Nanobody variants against a HicA family toxin

The starting design is a 115-residue nanobody modelled against a type II toxin-antitoxin system HicA family toxin. It sits across a surface formed by the two ends of the target chain.

Target sequence: MVKLPIISADEVIGALNKKGFKKVRQSGSHIALQKLEEGKTNTVIVPAHKELAKGTLRSIIRKSGLTVEDFLKLL

Starting design: QLQLVESGGGLVQAGGSMRLSCAASRNIDNFRMGWHRQAPGKQRELVAKIVGTVETYADSVKGRFTISRDNTKNTVYLQMNSLKVEDTAVYYCAAKEHGRGYEYWGQGTQVTVSS

Co-folded model of the target and the binder:
Amino acid sequence: MVKLPIISADEVIGALNKKGFKKVRQSGSHIALQKLEEGKTNTVIVPAHKELAKGTLRSIIRKSGLTVEDFLKLL
Amino acid sequence: QLQLVESGGGLVQAGGSMRLSCAASRNIDNFRMGWHRQAPGKQRELVAKIVGTVETYADSVKGRFTISRDNTKNTVYLQMNSLKVEDTAVYYCAAKEHGRGYEYWGQGTQVTVSS
């Protein structure tokens, strides 16, 4: 079982950037990242926090289409 | 606030093996640990990293190098097998604390692979 670390929004964004997600806007404390693939847009919202709750991080990883293991390789 | 000291480098024949150690000055449980290298005239490159139990390797070293950590000793290792002349470089231990932007680097240890 792979343990999730306590990491920041910046670390999540940096990891997702490596998989083609790009910041498209920020509304207050919410950062929208989008990846365009085969005519589809995948949008993931990352709260701009220094420490993301593990449940929030797990949700972000799932919505990005990555496994936890693959996400951790991007850190 | 974190000090990293590499050891174990030196001269080795091509095809040989070598194990590098990185001693940390305090507990490393909350750190991502990695090994980087810099060959003469080249940019520093990631060799291997470990996040929790998840290992990542540069393509050039896959199957030959193994990163491991022993948190009870605050130490990270790089086992290097089937060494090539191209592996000649200064090897640096690096640490990045989860949730923080600071990186910590050792002073490096020279690895020289002769044919």
């Amino acid at each position: 079982m792979v343990k999730l670390p306590i990491i920041s929004a910046d670390e999540v964004i940096g990891a997702l950037n490596k998989k083609g997600f790009k910041k498209v806007r920020q509304s207050g404390s919410h950062i929208a990242l989008q990846k365009l693939e085969e005519g589809k847009t995948n949008t993931v919202i990352v709260p701009a926090h220094k420490e993301l709750a593990k449940g929030t991080l797990r949700s972000i990883i799932r919505k990005s289409g990555l496994t936890v293991e693959d996400f951790l390789k991007l850190l | 606030q974190l000090q990293l000291v590499e050891s174990g480098g030196g001269l080795v024949q091509a095809g040989g093996s070598m194990r590098l150690s990185c001693a940390a000055s305090r507990n490393i449980d909350n750190f991502r640990m990695g090994w980087h290298r810099q060959a003469p005239g080249k940019q520093r490159e990631l060799v291997a990293k470990i996040v929790g139990t998840v290992e990542t390797y540069a393509d050039s070293v896959k199957g030959r190098f193994t990163i491991s950590r022993d948190n009870t000793k605050n130490t990270v290792y790089l086992q290097m097998n089937s060494l090539k002349v191209e592996d000649t470089a200064v090897y640096y231990c690096a640490a990045k604390e989860h949730g923080r932007g600071y990186e910590y680097w050792g002073q490096g240890t020279q690895v020289t692979v002769s044919s």

All structures are computed, and the effect of each edit is inferred from the predicted interface rather than measured. Numbering is sequential along each chain and follows no antibody scheme.

In the binder's CDR1, R32 forms a salt bridge with target E11 and rests against target L75. In CDR2, K49 hydrogen bonds to the backbone of target K73 and L75, near the like charge of target K18. V51 lies against target L72, and V54 against target V2, E69, L72 and K73. In CDR3, H98 covers target P5 and I7, while the G99 backbone hydrogen bonds to target E11.

Step 1. H98V is expected to be a weaker binder than the starting design. The histidine lies against target P5 and I7, whereas the valine variant cannot be placed reliably. A short, branched side chain may cover this nonpolar patch less well than a ring.

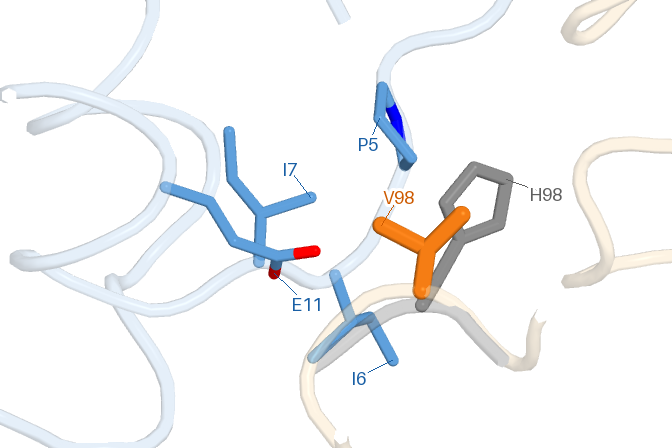
H98V near target P5, I6, I7 and E11, with the old side chain gray, the new one orange and target residues blue. Only one of the repeated predictions is pictured each time, with dashes for its possible hydrogen bonds; the text counts only contacts that most of the models share.

Step 2. V54L weakens predicted binding and is set aside. Valine fits among target V2, E69, L72 and K73, and with leucine the binder's position becomes uncertain. Both are hydrophobic, which suggests that size or shape matters here.

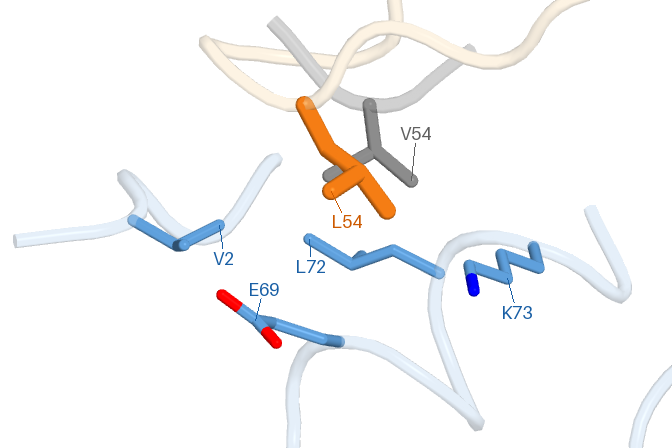
V54L with target V2, E69, L72 and K73.

Step 3. R100H leaves expected binding about the same, so the starting design stays. Both side chains only graze target E11, and the arginine's positive charge appears to add little at this CDR3 position.

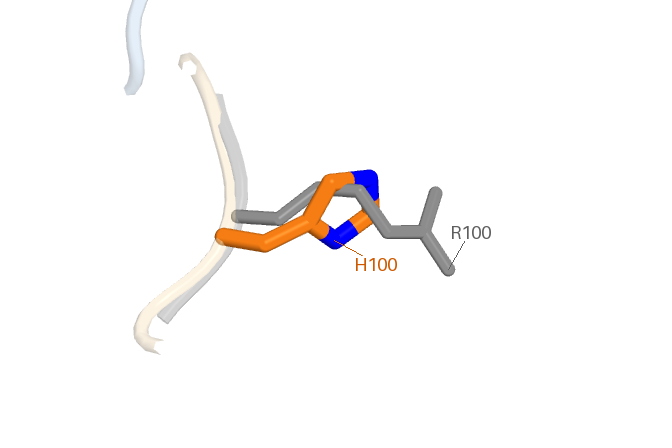
R100H, with no target residue close enough to be drawn.

Step 4. With V51Y, a weaker binder is expected, and the edit is dropped. Valine meets target L72, while the tyrosine variant has no dependable placement. The large ring may crowd this hydrophobic contact.

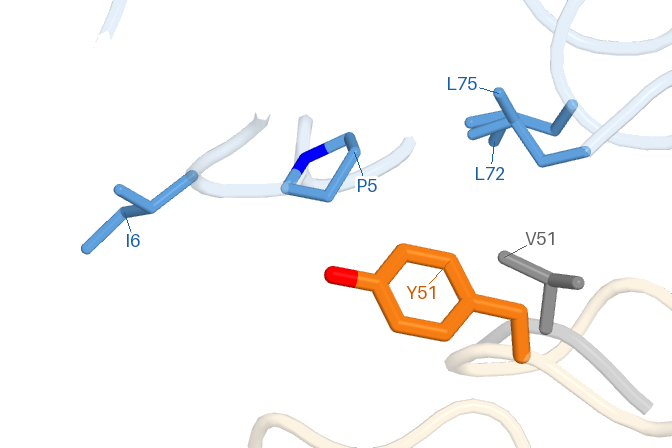
V51Y with target P5, I6, L72 and L75.

Step 5. K96P and R100L together lower predicted binding, and neither is kept. Beforehand, K96 has no consistent target contact and R100 only brushes target E11, so these contacts do not explain why the variant's docking becomes uncertain. Proline could distort the CDR3 backbone, but its effect is not isolated.

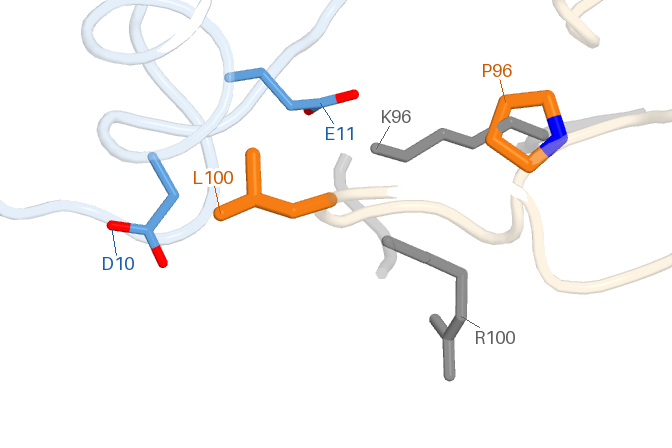
K96P and R100L laid onto the earlier design's pose, with target D10 and E11.

Step 6. R32T is expected to be a stronger binder and becomes the best design so far. Threonine keeps the contact with target L75 but gives up the salt bridge to target E11. That bridge appears dispensable in this design, although the contacts do not account for the gain.

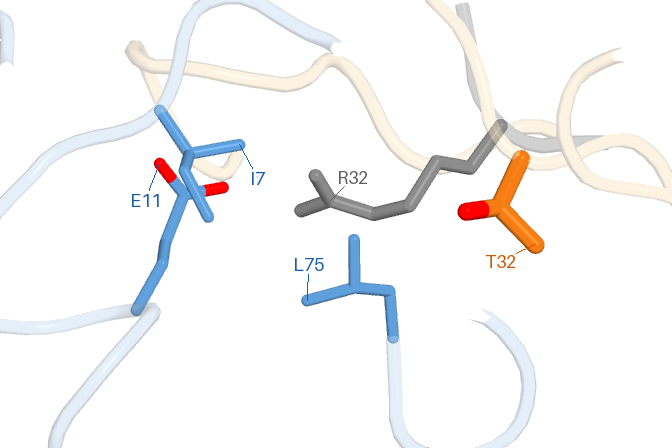
R32T with target I7, E11 and L75.

Step 7. N30D with V51I is predicted to bind far more weakly than the R32T design, which stays. In that design, N30 skims target P5 and I6 and V51 meets target L72; the variant cannot be positioned with confidence. A charge beside nonpolar residues or extra bulk at position 51 could be responsible.

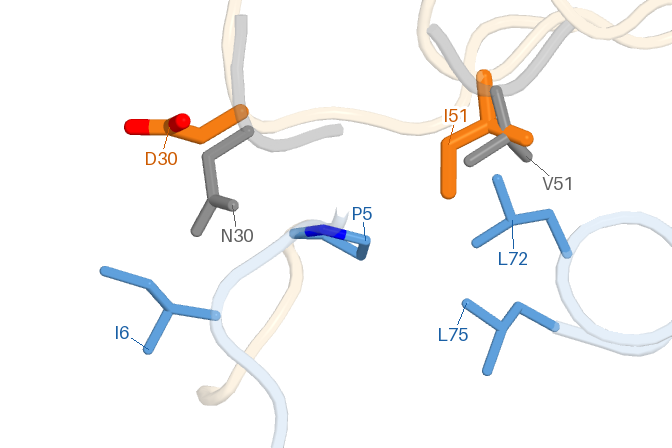
N30D and V51I with target P5, I6, L72 and L75.

Step 8. Combining H98I and R100H sharply reduces expected binding, and the pair is discarded. H98 lies on target P5 and I7 and R100 grazes target E11, but no reliable arrangement emerges for their replacements. Since R100H alone is neutral in the starting design, suspicion falls on isoleucine, another branched residue in place of the ring.

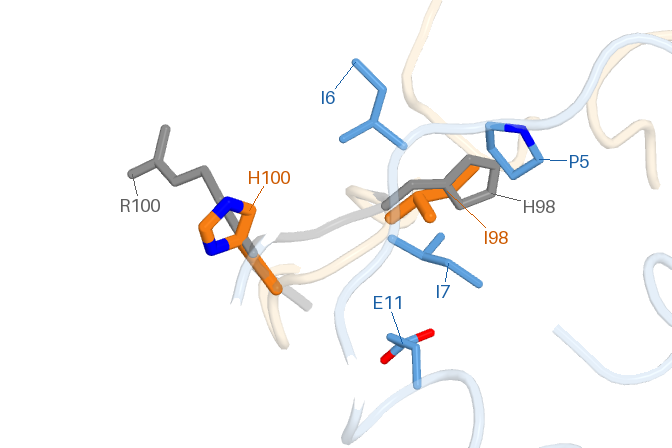
H98I and R100H with target P5, I6, I7 and E11.

Step 9. A far weaker binder is expected from N30D with G101Y, so the R32T design remains. N30 lightly touches target P5 and I6, as G101 does target E11, and the variant's contacts are uncertain. N30D is shared with step 7, but replacing a flexible glycine could also disturb CDR3.

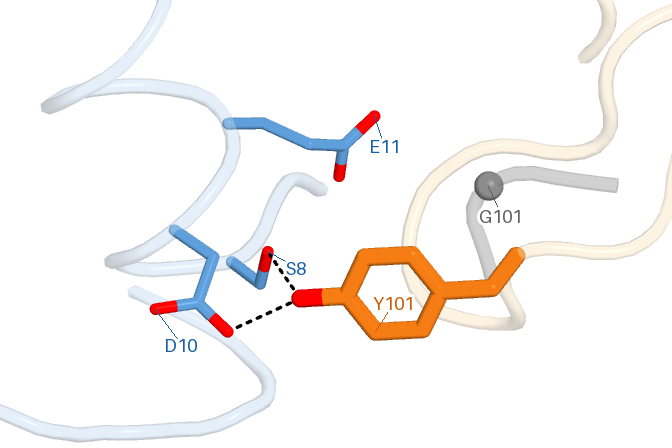
G101Y with target S8, D10 and E11.

Step 10. G52M strengthens predicted binding and is carried forward with R32T. Glycine makes no lasting contact, whereas methionine reaches target K3, L4, P5 and L72. Its flexible, nonpolar side chain plausibly fills a space between the target's two terminal segments. Elsewhere, binder N30 now rests against target I6 and hydrogen bonds to its backbone. Binder H98 gains a hydrogen bond to target E11 and loses contact with target P5.

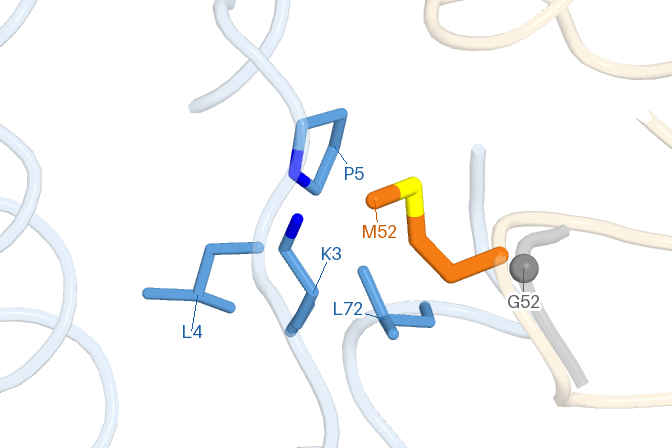
G52M with target K3, L4, P5 and L72.

Step 11. T32R with H98F is expected to be a stronger binder and becomes the best design so far, retaining M52. The restored arginine only brushes target L75, as the threonine does by this stage. Phenylalanine keeps histidine's contacts with target I7 and L75 and adds P5, while losing the hydrogen bond to target E11. Fuller coverage of the nonpolar patch is a likely explanation, though neither edit is tested alone here.

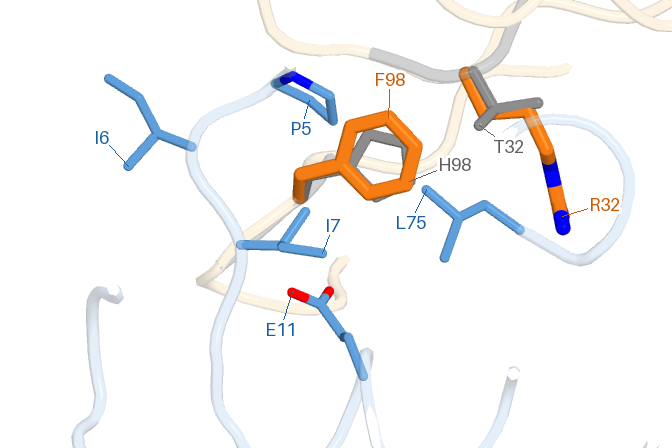
T32R and H98F with target P5, I6, I7, E11 and L75.

Step 12. Predicted binding is essentially unchanged by Y102N, which is not adopted. Neither residue holds a contact with the target, consistent with a position outside the interface.

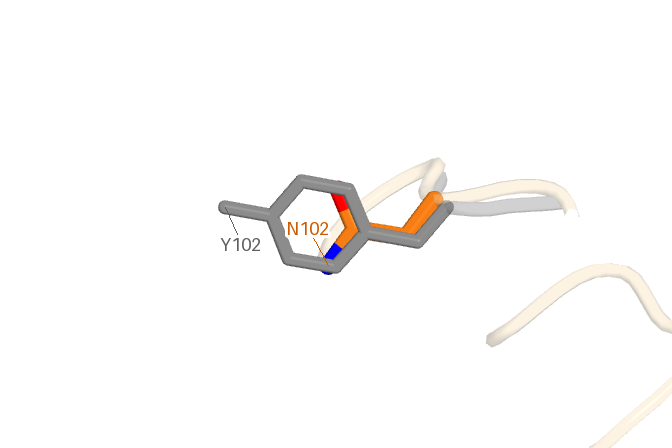
Y102N, with no target residue near enough to show.

Step 13. K49Y with E97H is expected to be a much weaker binder and is set aside. Lysine hydrogen bonds to the backbone of target K73 and L75, but tyrosine keeps only the K73 bond, while binder R32 picks up one to the L75 backbone. Position 97 grazes target E11 either way. Lysine's positive charge may suit the end of the target chain, although E97H could share the blame.

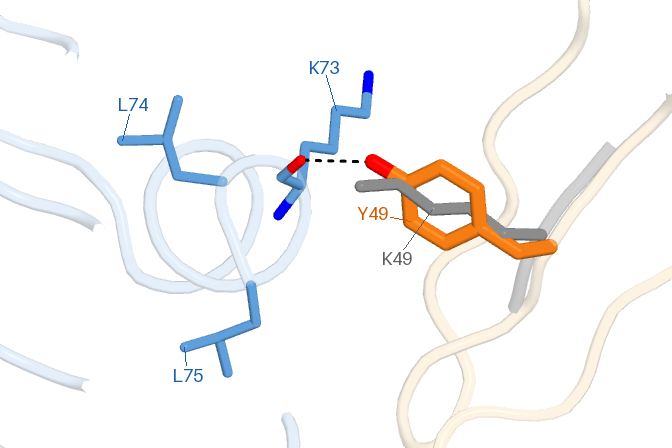
K49Y with target K73, L74 and L75.

Step 14. K96Y yields a stronger predicted binder and joins M52 and F98 in the best design so far. Lysine has no stable partner on the target, whereas tyrosine lies against target E11 and hydrogen bonds to it. Binder R32 also settles against target L75. A hydroxyl held in place by a ring seems to serve E11 better than an opposite charge that does not engage it.

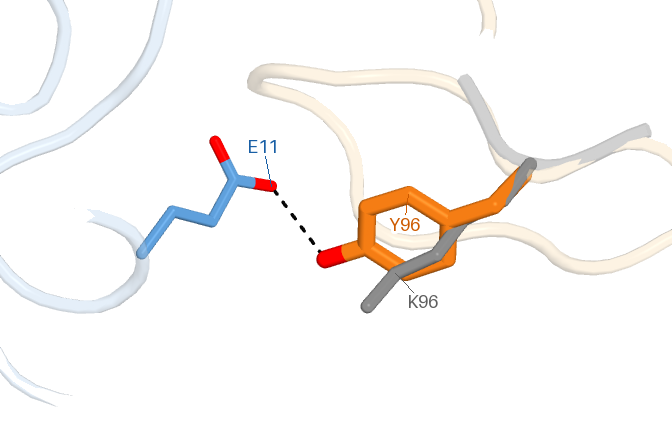
K96Y with target E11.

Step 15. Expected binding falls steeply with R32N and V54L, and neither is kept. Asparagine retains only a trace of arginine's contact with target L75. Leucine meets target E69, L72 and K73 just as valine does, but its neighbours lose contacts: K49 its bond to the target K73 backbone, V51 its contact with target L75, and M52 its contact with target L72. Together with step 2, this suggests that leucine displaces CDR2, though R32N may contribute.

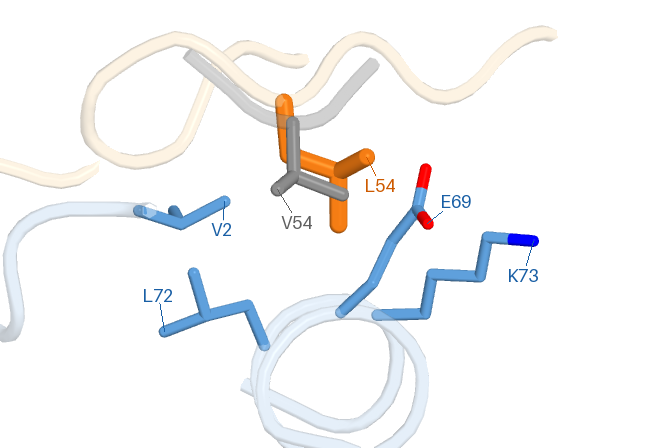
V54L beside target V2, E69, L72 and K73.

Step 16. F31Y with T53D is predicted to bind about as well as the best design so far, which stays. Position 31 has no regular target contact with either ring, and position 53 loses only a glancing touch on target V2.

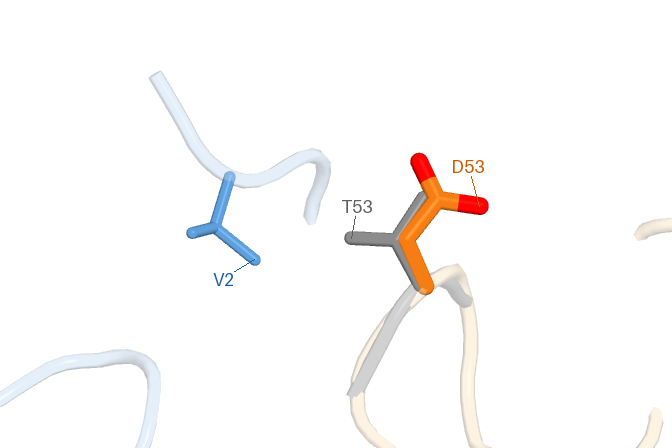
T53D with target V2.

Step 17. F98D is expected to be a far weaker binder and is rejected. Of phenylalanine's contacts with target P5, I7 and L75, aspartate keeps only I7, and it brings a negative charge close to target E11. Binder N30 loses its hold on target I6, and Y96 its hydrogen bond to E11. Lost nonpolar coverage and charge repulsion probably outweigh a new salt bridge from binder R32 to E11.

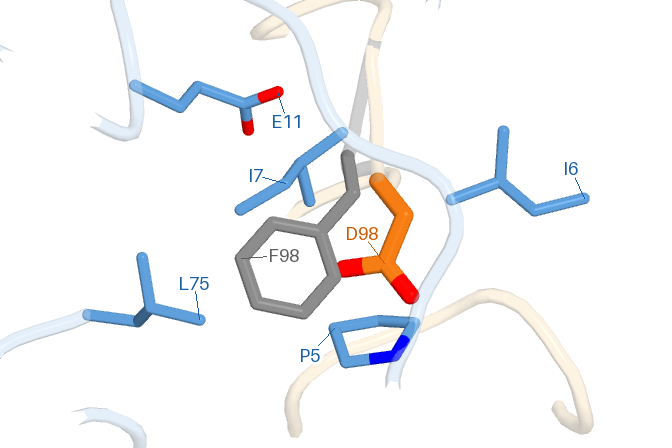
F98D with target P5, I6, I7, E11 and L75.

The best design overall is that of step 14, which differs from the start by G52M, K96Y and H98F. Its interface is modelled with confidence, and it is expected to be a far stronger binder than the starting design.

Final design: QLQLVESGGGLVQAGGSMRLSCAASRNIDNFRMGWHRQAPGKQRELVAKIVMTVETYADSVKGRFTISRDNTKNTVYLQMNSLKVEDTAVYYCAAYEFGRGYEYWGQGTQVTVSS

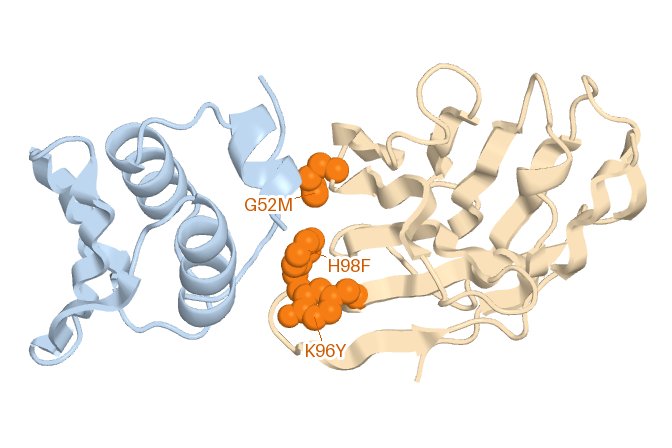
The final complex, with the target pale blue, the binder pale orange and the side chains that differ from the start as orange spheres.

Against this target, the predictions favor nonpolar coverage of its P5, I7, L72 and L75. The binder supplies this through an aromatic ring at 98, a long hydrophobic side chain at 52 and compact valines at 51 and 54. Hydrogen bonds complete the interface: Y96 and the G99 backbone engage target E11, N30 the backbone of target I6, and K49 the backbone of target K73 and L75. Binder R32 rests on target L75, although threonine is preferred there in the starting design.

The predictions disfavor valine or a negative charge at binder position 98, tyrosine at 51 and leucine at 54. Replacing N30 or K49 also looks risky, though that evidence comes only from paired edits. The substitutions F31Y, T53D, R100H and Y102N make little difference, and a salt bridge to target E11 is not in itself a sign of stronger predicted binding.